Scientist: How does a small protein hold on to a stretch of β-sheet that presents both oily side chains and polar backbone groups? The first gain from being covered, while the second need hydrogen-bond partners once water is displaced. That is the problem at this site on 8-oxo-dGTP diphosphatase from Alphaproteobacteria.

The target is: MNIKSSLLLVVACVLVDQDNHVLLTERPQGKSLAGLWEFPGGKVEQGETPEASLVRELEEELGIFVQQNDLLPLTFASHGYETFHLLMPLYLCSHYKGVAQGREGQNLKWVFVGDLDKYPMPDADKPLVKILKNILL

The starting minibinder, 67 residues long, is: DDEVEVDADGSLTIRVTVDGVTLTARIKPFPPNSIELRLSEKRPPLSIWAELVRRIFARALEYLERQ

Backbone model:
Amino acid sequence: MNIKSSLLLVVACVLVDQDNHVLLTERPQGKSLAGLWEFPGGKVEQGETPEASLVRELEEELGIFVQQNDLLPLTFASHGYETFHLLMPLYLCSHYKGVAQGREGQNLKWVFVGDLDKYPMPDADKPLVKILKNILL
Amino acid sequence: DDEVEVDADGSLTIRVTVDGVTLTARIKPFPPNSIELRLSEKRPPLSIWAELVRRIFARALEYLERQ
Repeated sequence: MNIKSSLLLVVACVLVDQDNHVLLTERPQGKSLAGLWEFPGGKVEQGETPEASLVRELEEELGIFVQQNDLLPLTFASHGYETFHLLMPLYLCSHYKGVAQGREGQNLKWVFVGDLDKYPMPDADKPLVKILKNILL
Repeated sequence: DDEVEVDADGSLTIRVTVDGVTLTARIKPFPPNSIELRLSEKRPPLSIWAELVRRIFARALEYLERQ
């Protein structure tokens, strides 16, 4: 492989409640992205660990507070695009403070883990559903 | 213990073992993209699974950052 691609590191969280429902967020921008649901998260910034970045993103986007030690690694997504490679670690979290709210205008939906495949998701997120069902169910 | 191999087609294979349980990840970093995970036995306790994933991710990140 002779073409260098930039690496994009994005963190995502499976927030799970006591009834095995997980939080999905719908993108607030662009009609071309309307209707796609994803796990909450965001880009890792310079100088951040993935866990620290996810704690920051969950507070910013949802107004909830999570301790890094409550983030359990579950899997990751790896997806090559034309000019960059996405690497997205996925964490499980069942312990947090606050009530999730779409602070950036995103729609929120708590979805039973068994029903995740009924929701349209970005290509990078789709492979994670099978892994989640096997772990949580 | 962690084994990292780059296959002839450019795919990355990472194999880690924790408490006798081996998780093998095959990462295809080019379209059509894929990540395939294979366990050596039945699914381990969640704590062991998490440690296996953490180590695989760490090795994948190290490799991809050097590209």

Colleague: Every structure and outcome here is computed, and none is measured. At the start, the binder's helix lays V53 across target P73, L74 and T75, and sets F57 among target L9, F76, L87 and P89. Binder I27, I35, I56 and A60 also gather around target F76, while binder W49 hydrogen-bonds to the backbone of target L74.

Scientist: Is the R43H+L46Q+R54F+F57L variant worth synthesizing if my goal is tighter binding?

Colleague: No, it is predicted to bind far worse. It has no reliable placement on the target, so its contacts are unknown. Previously, binder R43 met target N134 and I135, binder L46 met L72, and binder R54 met P73. Shrinking F57 may underfill its hydrophobic patch, but any of the replacements could contribute.

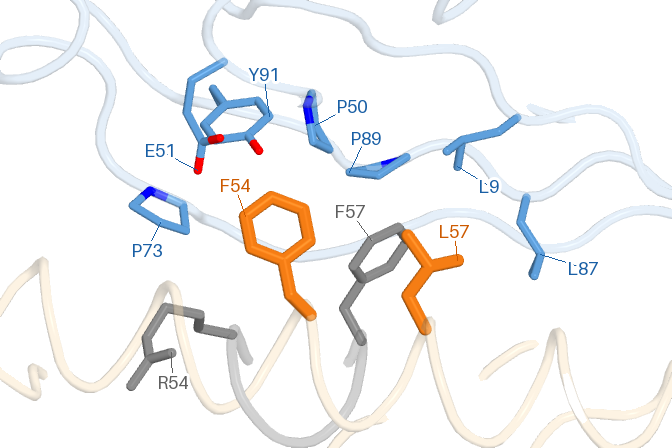
F57L and R54F near target L9, P73, L87 and P89, with old side chains gray, new ones orange and target residues blue. Throughout, dashed lines are the polar contacts of just the one model drawn; the discussion ignores those that don't recur across predictions.

Scientist: Would P29L+R43L+L46E+I56V disrupt binding to the target?

Colleague: Yes, modelled binding weakens, so the starting design stays. Binder L29 settles against target H85, but L43 lets go of target N134 and I135. E46 puts a charge against the target's nonpolar L72, and V56 offers target F76 less surface. Those costs plausibly outweigh the new contact.

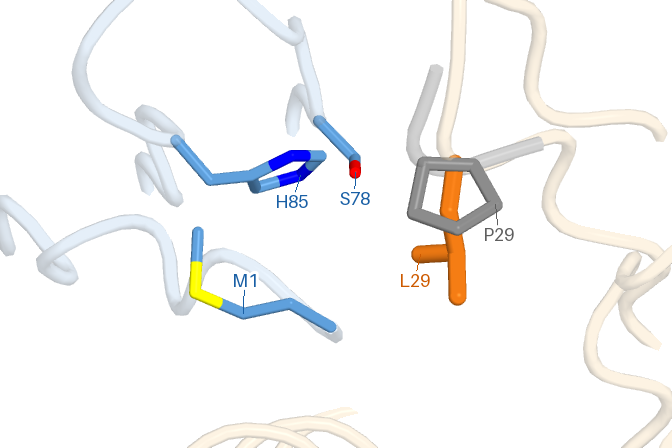
P29L beside target M1, S78 and H85.

Scientist: Verdict on L46M?

Colleague: Beneficial in the prediction, and this becomes the working design. Leucine rests against target L72, whereas methionine only grazes target L72 and I135. An unbranched, flexible chain may be easier to accommodate, but the contacts do not explain the gain.

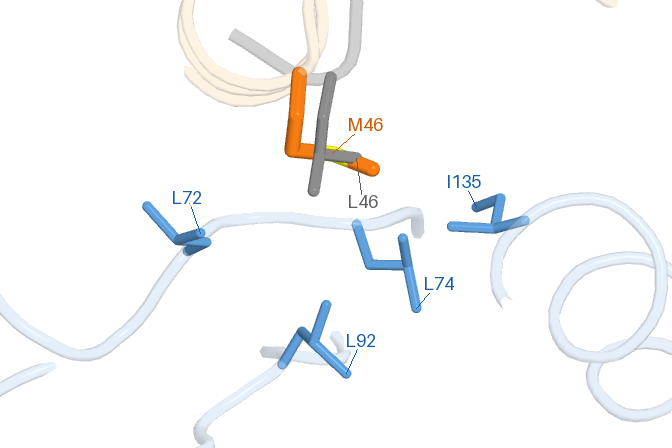
L46M among target L72, L74, L92 and I135.

Scientist: Is N33L+M46L+L61Y+Q67K worth making for tighter binding?

Colleague: No, it is expected to bind worse. Binder Y61 extends from target L87 to L7 and L9, and binder L64 picks up H85. However, L33 gives up target H79 for a faint touch on S78, and K67 loses target I3. Restoring L46 recovers the packing against target L72 but undoes a favorable replacement.

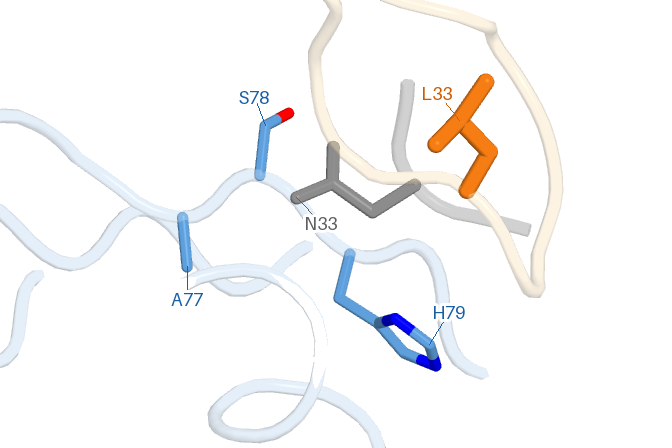
N33L near target A77, S78 and H79.

Scientist: Would I27F disrupt binding?

Colleague: Yes, predicted binding suffers. The new ring keeps target F76 and reaches S78, and the backbone of binder P29 gains a hydrogen bond to target H85. Added contacts do not account for a decline, though the ring may crowd its neighbors around target F76.

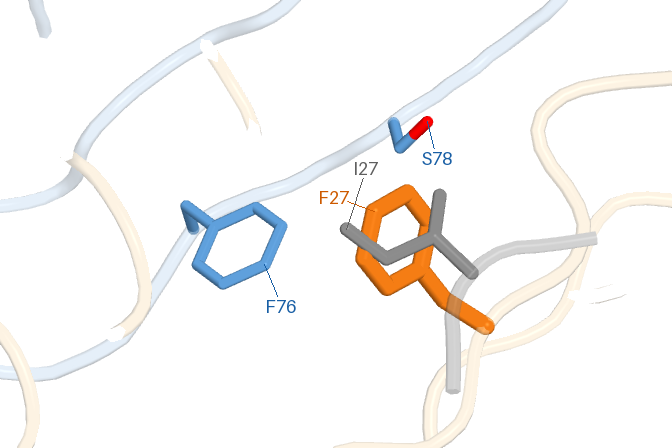
I27F beside target F76 and S78.

Scientist: Verdict on R66M?

Colleague: Detrimental, as modelled. Arginine only brushes target I3, methionine makes no lasting contact, and binder P29 again bonds to target H85. So little is lost at the interface that the cause may lie in removing a charge from the binder's helix.

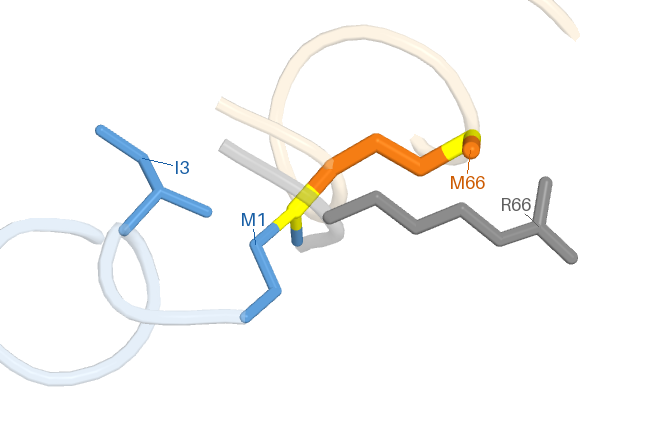
R66M near target M1 and I3.

Scientist: Does P31G+F57Y merit synthesis as a tighter binder?

Colleague: No, computed binding is worse. Binder G31 forms a backbone hydrogen bond with target G80, while binder P32 and M46 gain target H79 and L72, respectively. Y57 keeps target F76, L87 and P89 but loses L9. Its hydroxyl may be unwelcome in that oily patch, although glycine could also loosen the loop.

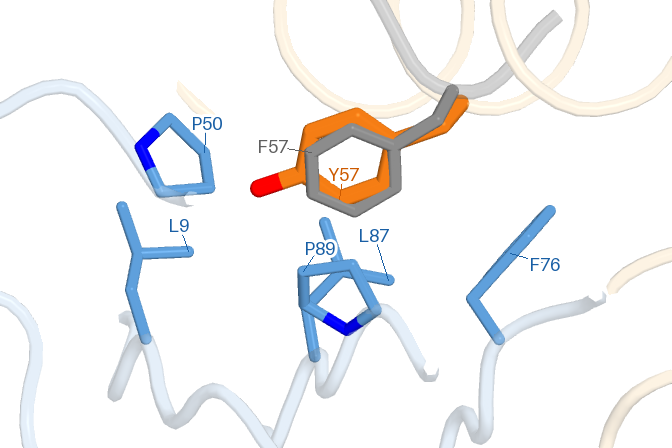
F57Y among target L9, F76, L87 and P89.

Scientist: Would A50S+V53I disrupt binding?

Colleague: No, it enhances predicted binding, and both replacements join the working design. Where alanine hardly reaches target P73, S50 lies against it and hydrogen-bonds to its backbone. I53 covers target P73, L74 and T75 as valine does, with an extra carbon. Either a satisfied backbone group or snugger packing could be responsible.

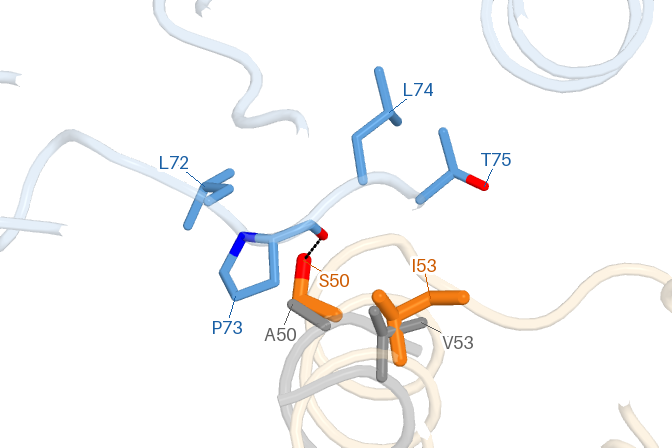
V53I and A50S along target L72, P73, L74 and T75.

Scientist: Verdict on I27P?

Colleague: Predicted to be detrimental. Proline still meets target F76, while binder P31 leaves target G80 and binder P32 finds H79. Position 27 lies in a strand, and proline lacks the backbone NH used in strand pairing, so it may distort the binder's sheet.

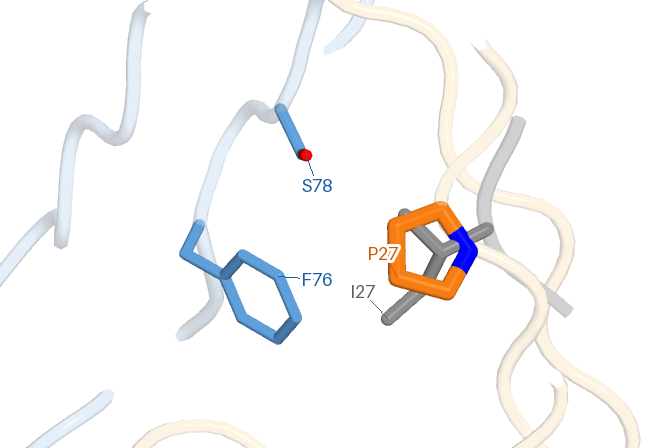
I27P beside target F76 and S78.

Scientist: Is R55Q worth synthesizing to tighten binding?

Colleague: No, it is predicted to bind far worse. Neither side chain at this helix position keeps in contact with the target. Elsewhere, binder N33 gains a hydrogen bond to target H79 and binder P31 loses G80, which hardly explains so large a drop. Arginine may support the binder's fold or charge balance.

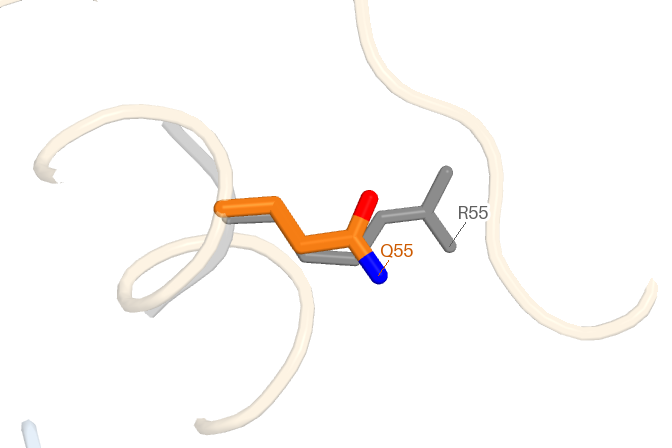
R55Q, with no target residue close enough to be drawn.

Scientist: Would F30G+I53V disrupt binding?

Colleague: Yes, the modelled interaction is weaker. Removing the ring from binder position 30 ends a light touch on target H85 and probably makes the loop floppier. V53 still spans target P73 to T75, and binder S50 adds target L72. Loop mobility or the smaller valine could be the cost.

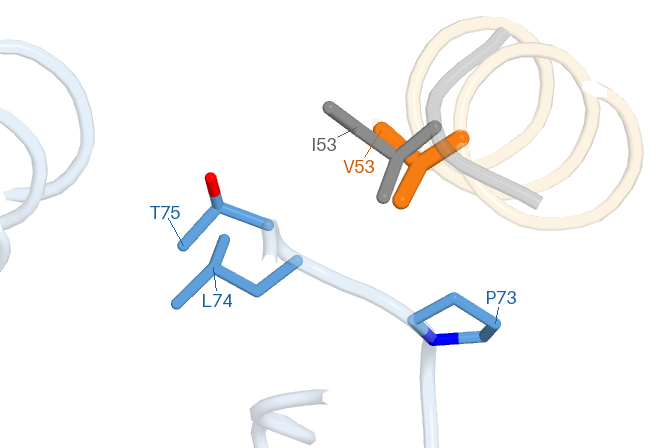
I53V against target P73, L74 and T75.

Scientist: Verdict on K28Y+R54I?

Colleague: Detrimental, by prediction. In the binder's loop, Y28 loses lysine's glancing contact with target S78 and H85. On the helix, I54 meets target P73 just as arginine does. Both replacements trade a positive charge for hydrophobic surface without finding a new partner, which may be the penalty.

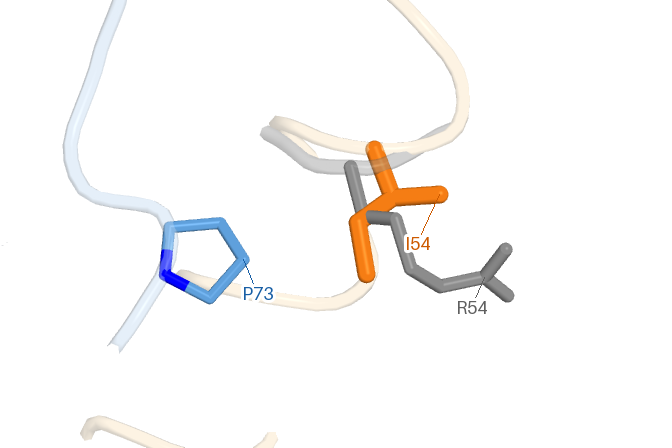
R54I beside target P73.

Scientist: For tighter binding, is L37M+M46G+F57Y+E65D worth making?

Colleague: No, expected binding is far worse, and no dependable bound arrangement emerges. In the working design, binder M46 leans on target L92 and F57 on target F76, L87 and P89, while binder L37 and E65 only skim the surface. Glycine and aspartate both tend to weaken helices, which might compound a poor fit for tyrosine.

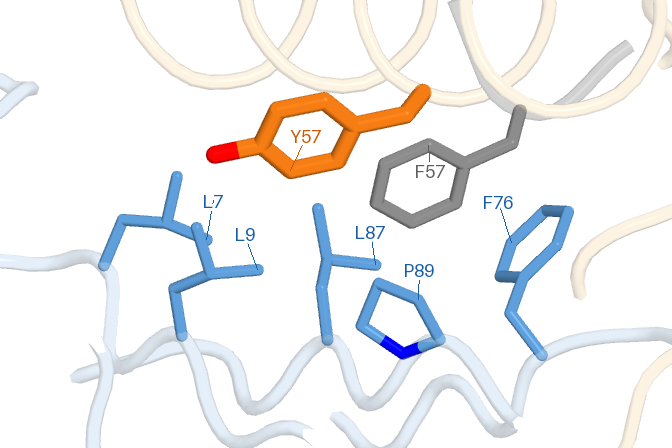
F57Y with target L7, L9, F76, L87 and P89.

Scientist: Would S50N+F57Y disrupt binding?

Colleague: Yes, severely in the prediction, leaving no trustworthy complex to inspect. Asparagine may be too long to reproduce serine's bond to the backbone of target P73, and tyrosine again brings a hydroxyl to a nonpolar site. Their effects cannot be separated.

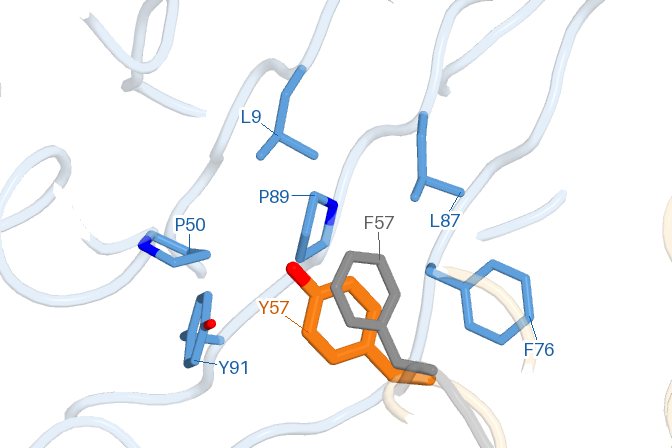
F57Y near target F76, L87, P89 and Y91.

Scientist: Verdict on I27V+P31E+P32K+I35L?

Colleague: Beneficial as computed, and all four enter the working design. Binder V27 and L35 keep target F76, though L35 gives up target A77 and S78. E31 makes a backbone-to-backbone hydrogen bond with target G80, and K32 now lies against target H79. The backbones of binder F30 and N33 gain bonds to target H85 and H79, respectively, and F30 also packs against H85. Removing the prolines may free the loop to align with the target, but no replacement is tested alone.

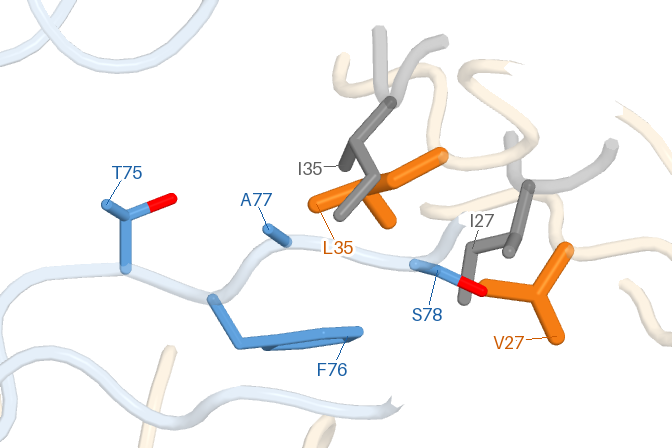
I35L and I27V near target T75, F76, A77 and S78.

Scientist: Is K28R+E31G+S34P+W49R worth synthesizing for a tighter hold?

Colleague: No, it is predicted to bind worse. Binder R28, G31 and R49 preserve their predecessors' contacts, including the bond from position 49 to the backbone of target L74. The clearest change is at binder S34, which hydrogen-bonds to both the backbone and side chain of target S78. Proline has neither an NH nor a hydroxyl, and merely grazes target P127. Binder K32 and N33 also lose their packing and bonds with target H79, so S34P is the leading suspect.

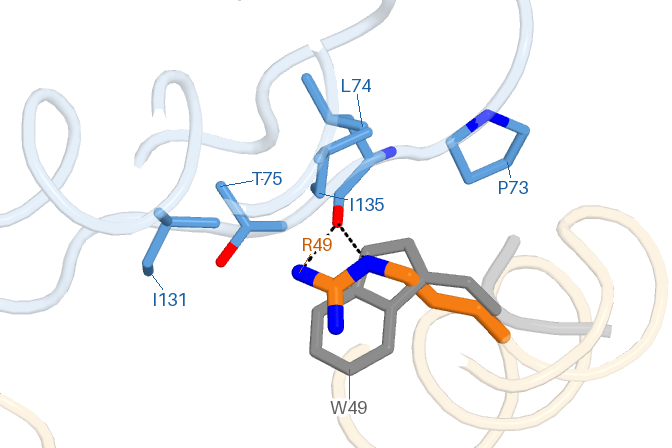
W49R among target P73, L74, T75, I131 and I135.

Scientist: Would E31G+K32P+I53V+F57Y disrupt binding?

Colleague: Yes, computed binding declines. Each replaced position keeps its target partners, but binder V27 leaves target F76, and binder F30 loses its packing and hydrogen bond with target H85. The replacements may together shift how the loop and helix sit.

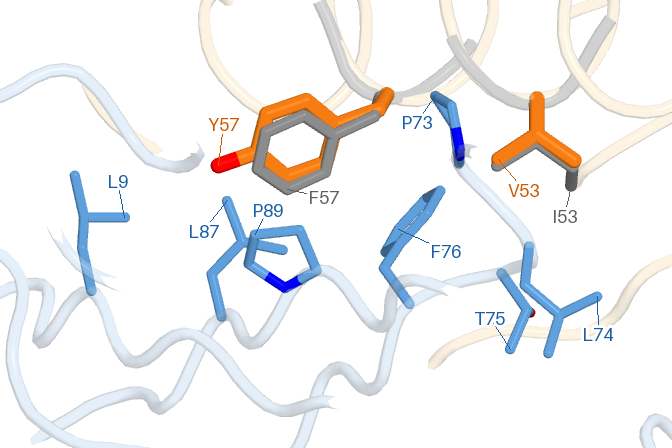
F57Y and I53V near target P73, L74, T75, F76, L87 and P89.

Scientist: Verdict on F57L+L64S?

Colleague: Strongly detrimental in the model. Binder L57 retains target F76 and P89 but no longer reaches L87. S64 abandons target L7, H85 and L87 for I3. Binder A60 also loses target F76, and binder F30 loses H85. The smaller side chains probably leave the hydrophobic face poorly covered.

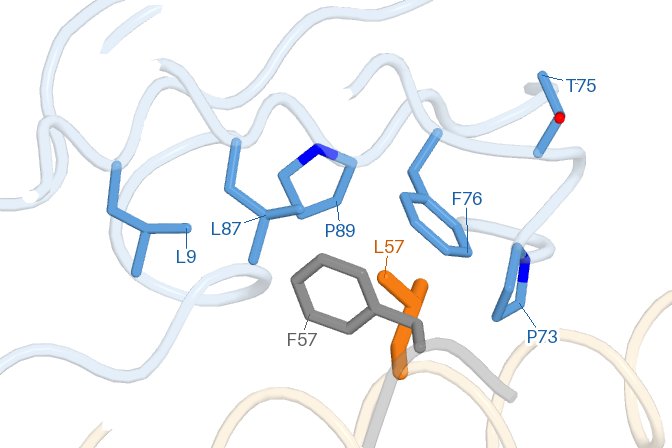
F57L among target L9, F76, L87 and P89.

Scientist: Is L64F worth synthesizing if I want tighter binding?

Colleague: Probably not; predicted binding looks about the same, so the working design keeps leucine. Phenylalanine meets the same target L7, H85 and L87, while binder F30 stops packing against H85. There seems to be room for a ring, but no net reward.

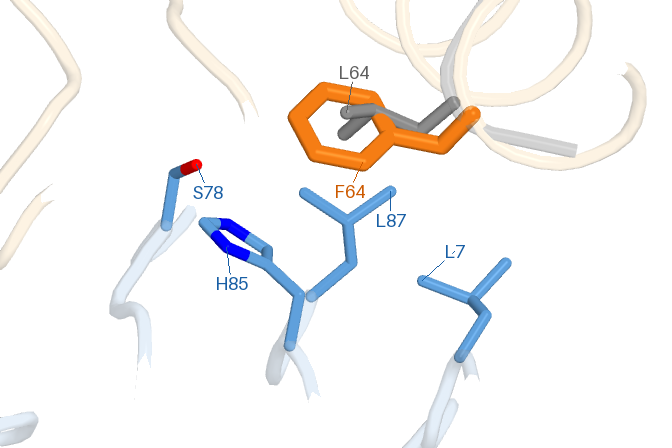
L64F near target L7, S78, H85 and L87.

Scientist: Which design comes out best overall?

Colleague: The one carrying I27V+P31E+P32K+I35L+L46M+A50S+V53I. It is predicted to bind far better than the start, with a confidently modelled interface.

Its sequence is: DDEVEVDADGSLTIRVTVDGVTLTARVKPFEKNSLELRLSEKRPPMSIWSELIRRIFARALEYLERQ

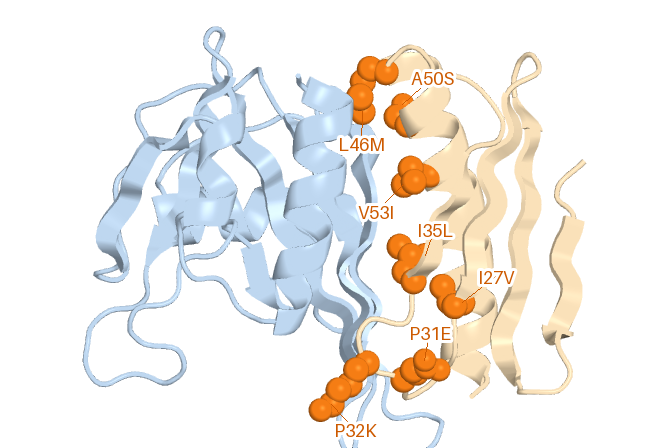
The whole final complex, with the target pale blue, the binder pale orange and side chains that differ from the start as orange spheres.

Scientist: So what does this target want from a binder?

Colleague: The predictions favor hydrophobic cover for its sheet, with hydrogen bonds around the margins. Binder V27, L35, I56, F57 and A60 surround target F76, while binder F57, L61 and L64 cover target L87. Position 57 appears to prefer phenylalanine: every design with leucine or tyrosine there fares worse, though always alongside other replacements. Position 64 accepts leucine or phenylalanine.

Near target P73 to T75, they favor methionine over leucine at binder position 46, and a small polar S50 paired with an aliphatic I53. Serine's hydrogen bond is absent from the final model, so it may not be essential. Binder W49 and R43 bond to the backbones of target L74 and N134. Along target S78 to G80 and H85, they favor a loop at binder positions 30 to 34 with its backbone available for hydrogen bonding and serine at 34.

They argue against proline at binder position 27, probably also at 31, 32 and 34, and against phenylalanine at 27 or shrinking 57 and 64 together. They also favor keeping binder R55 and R66, even though these have little or no contact with the target.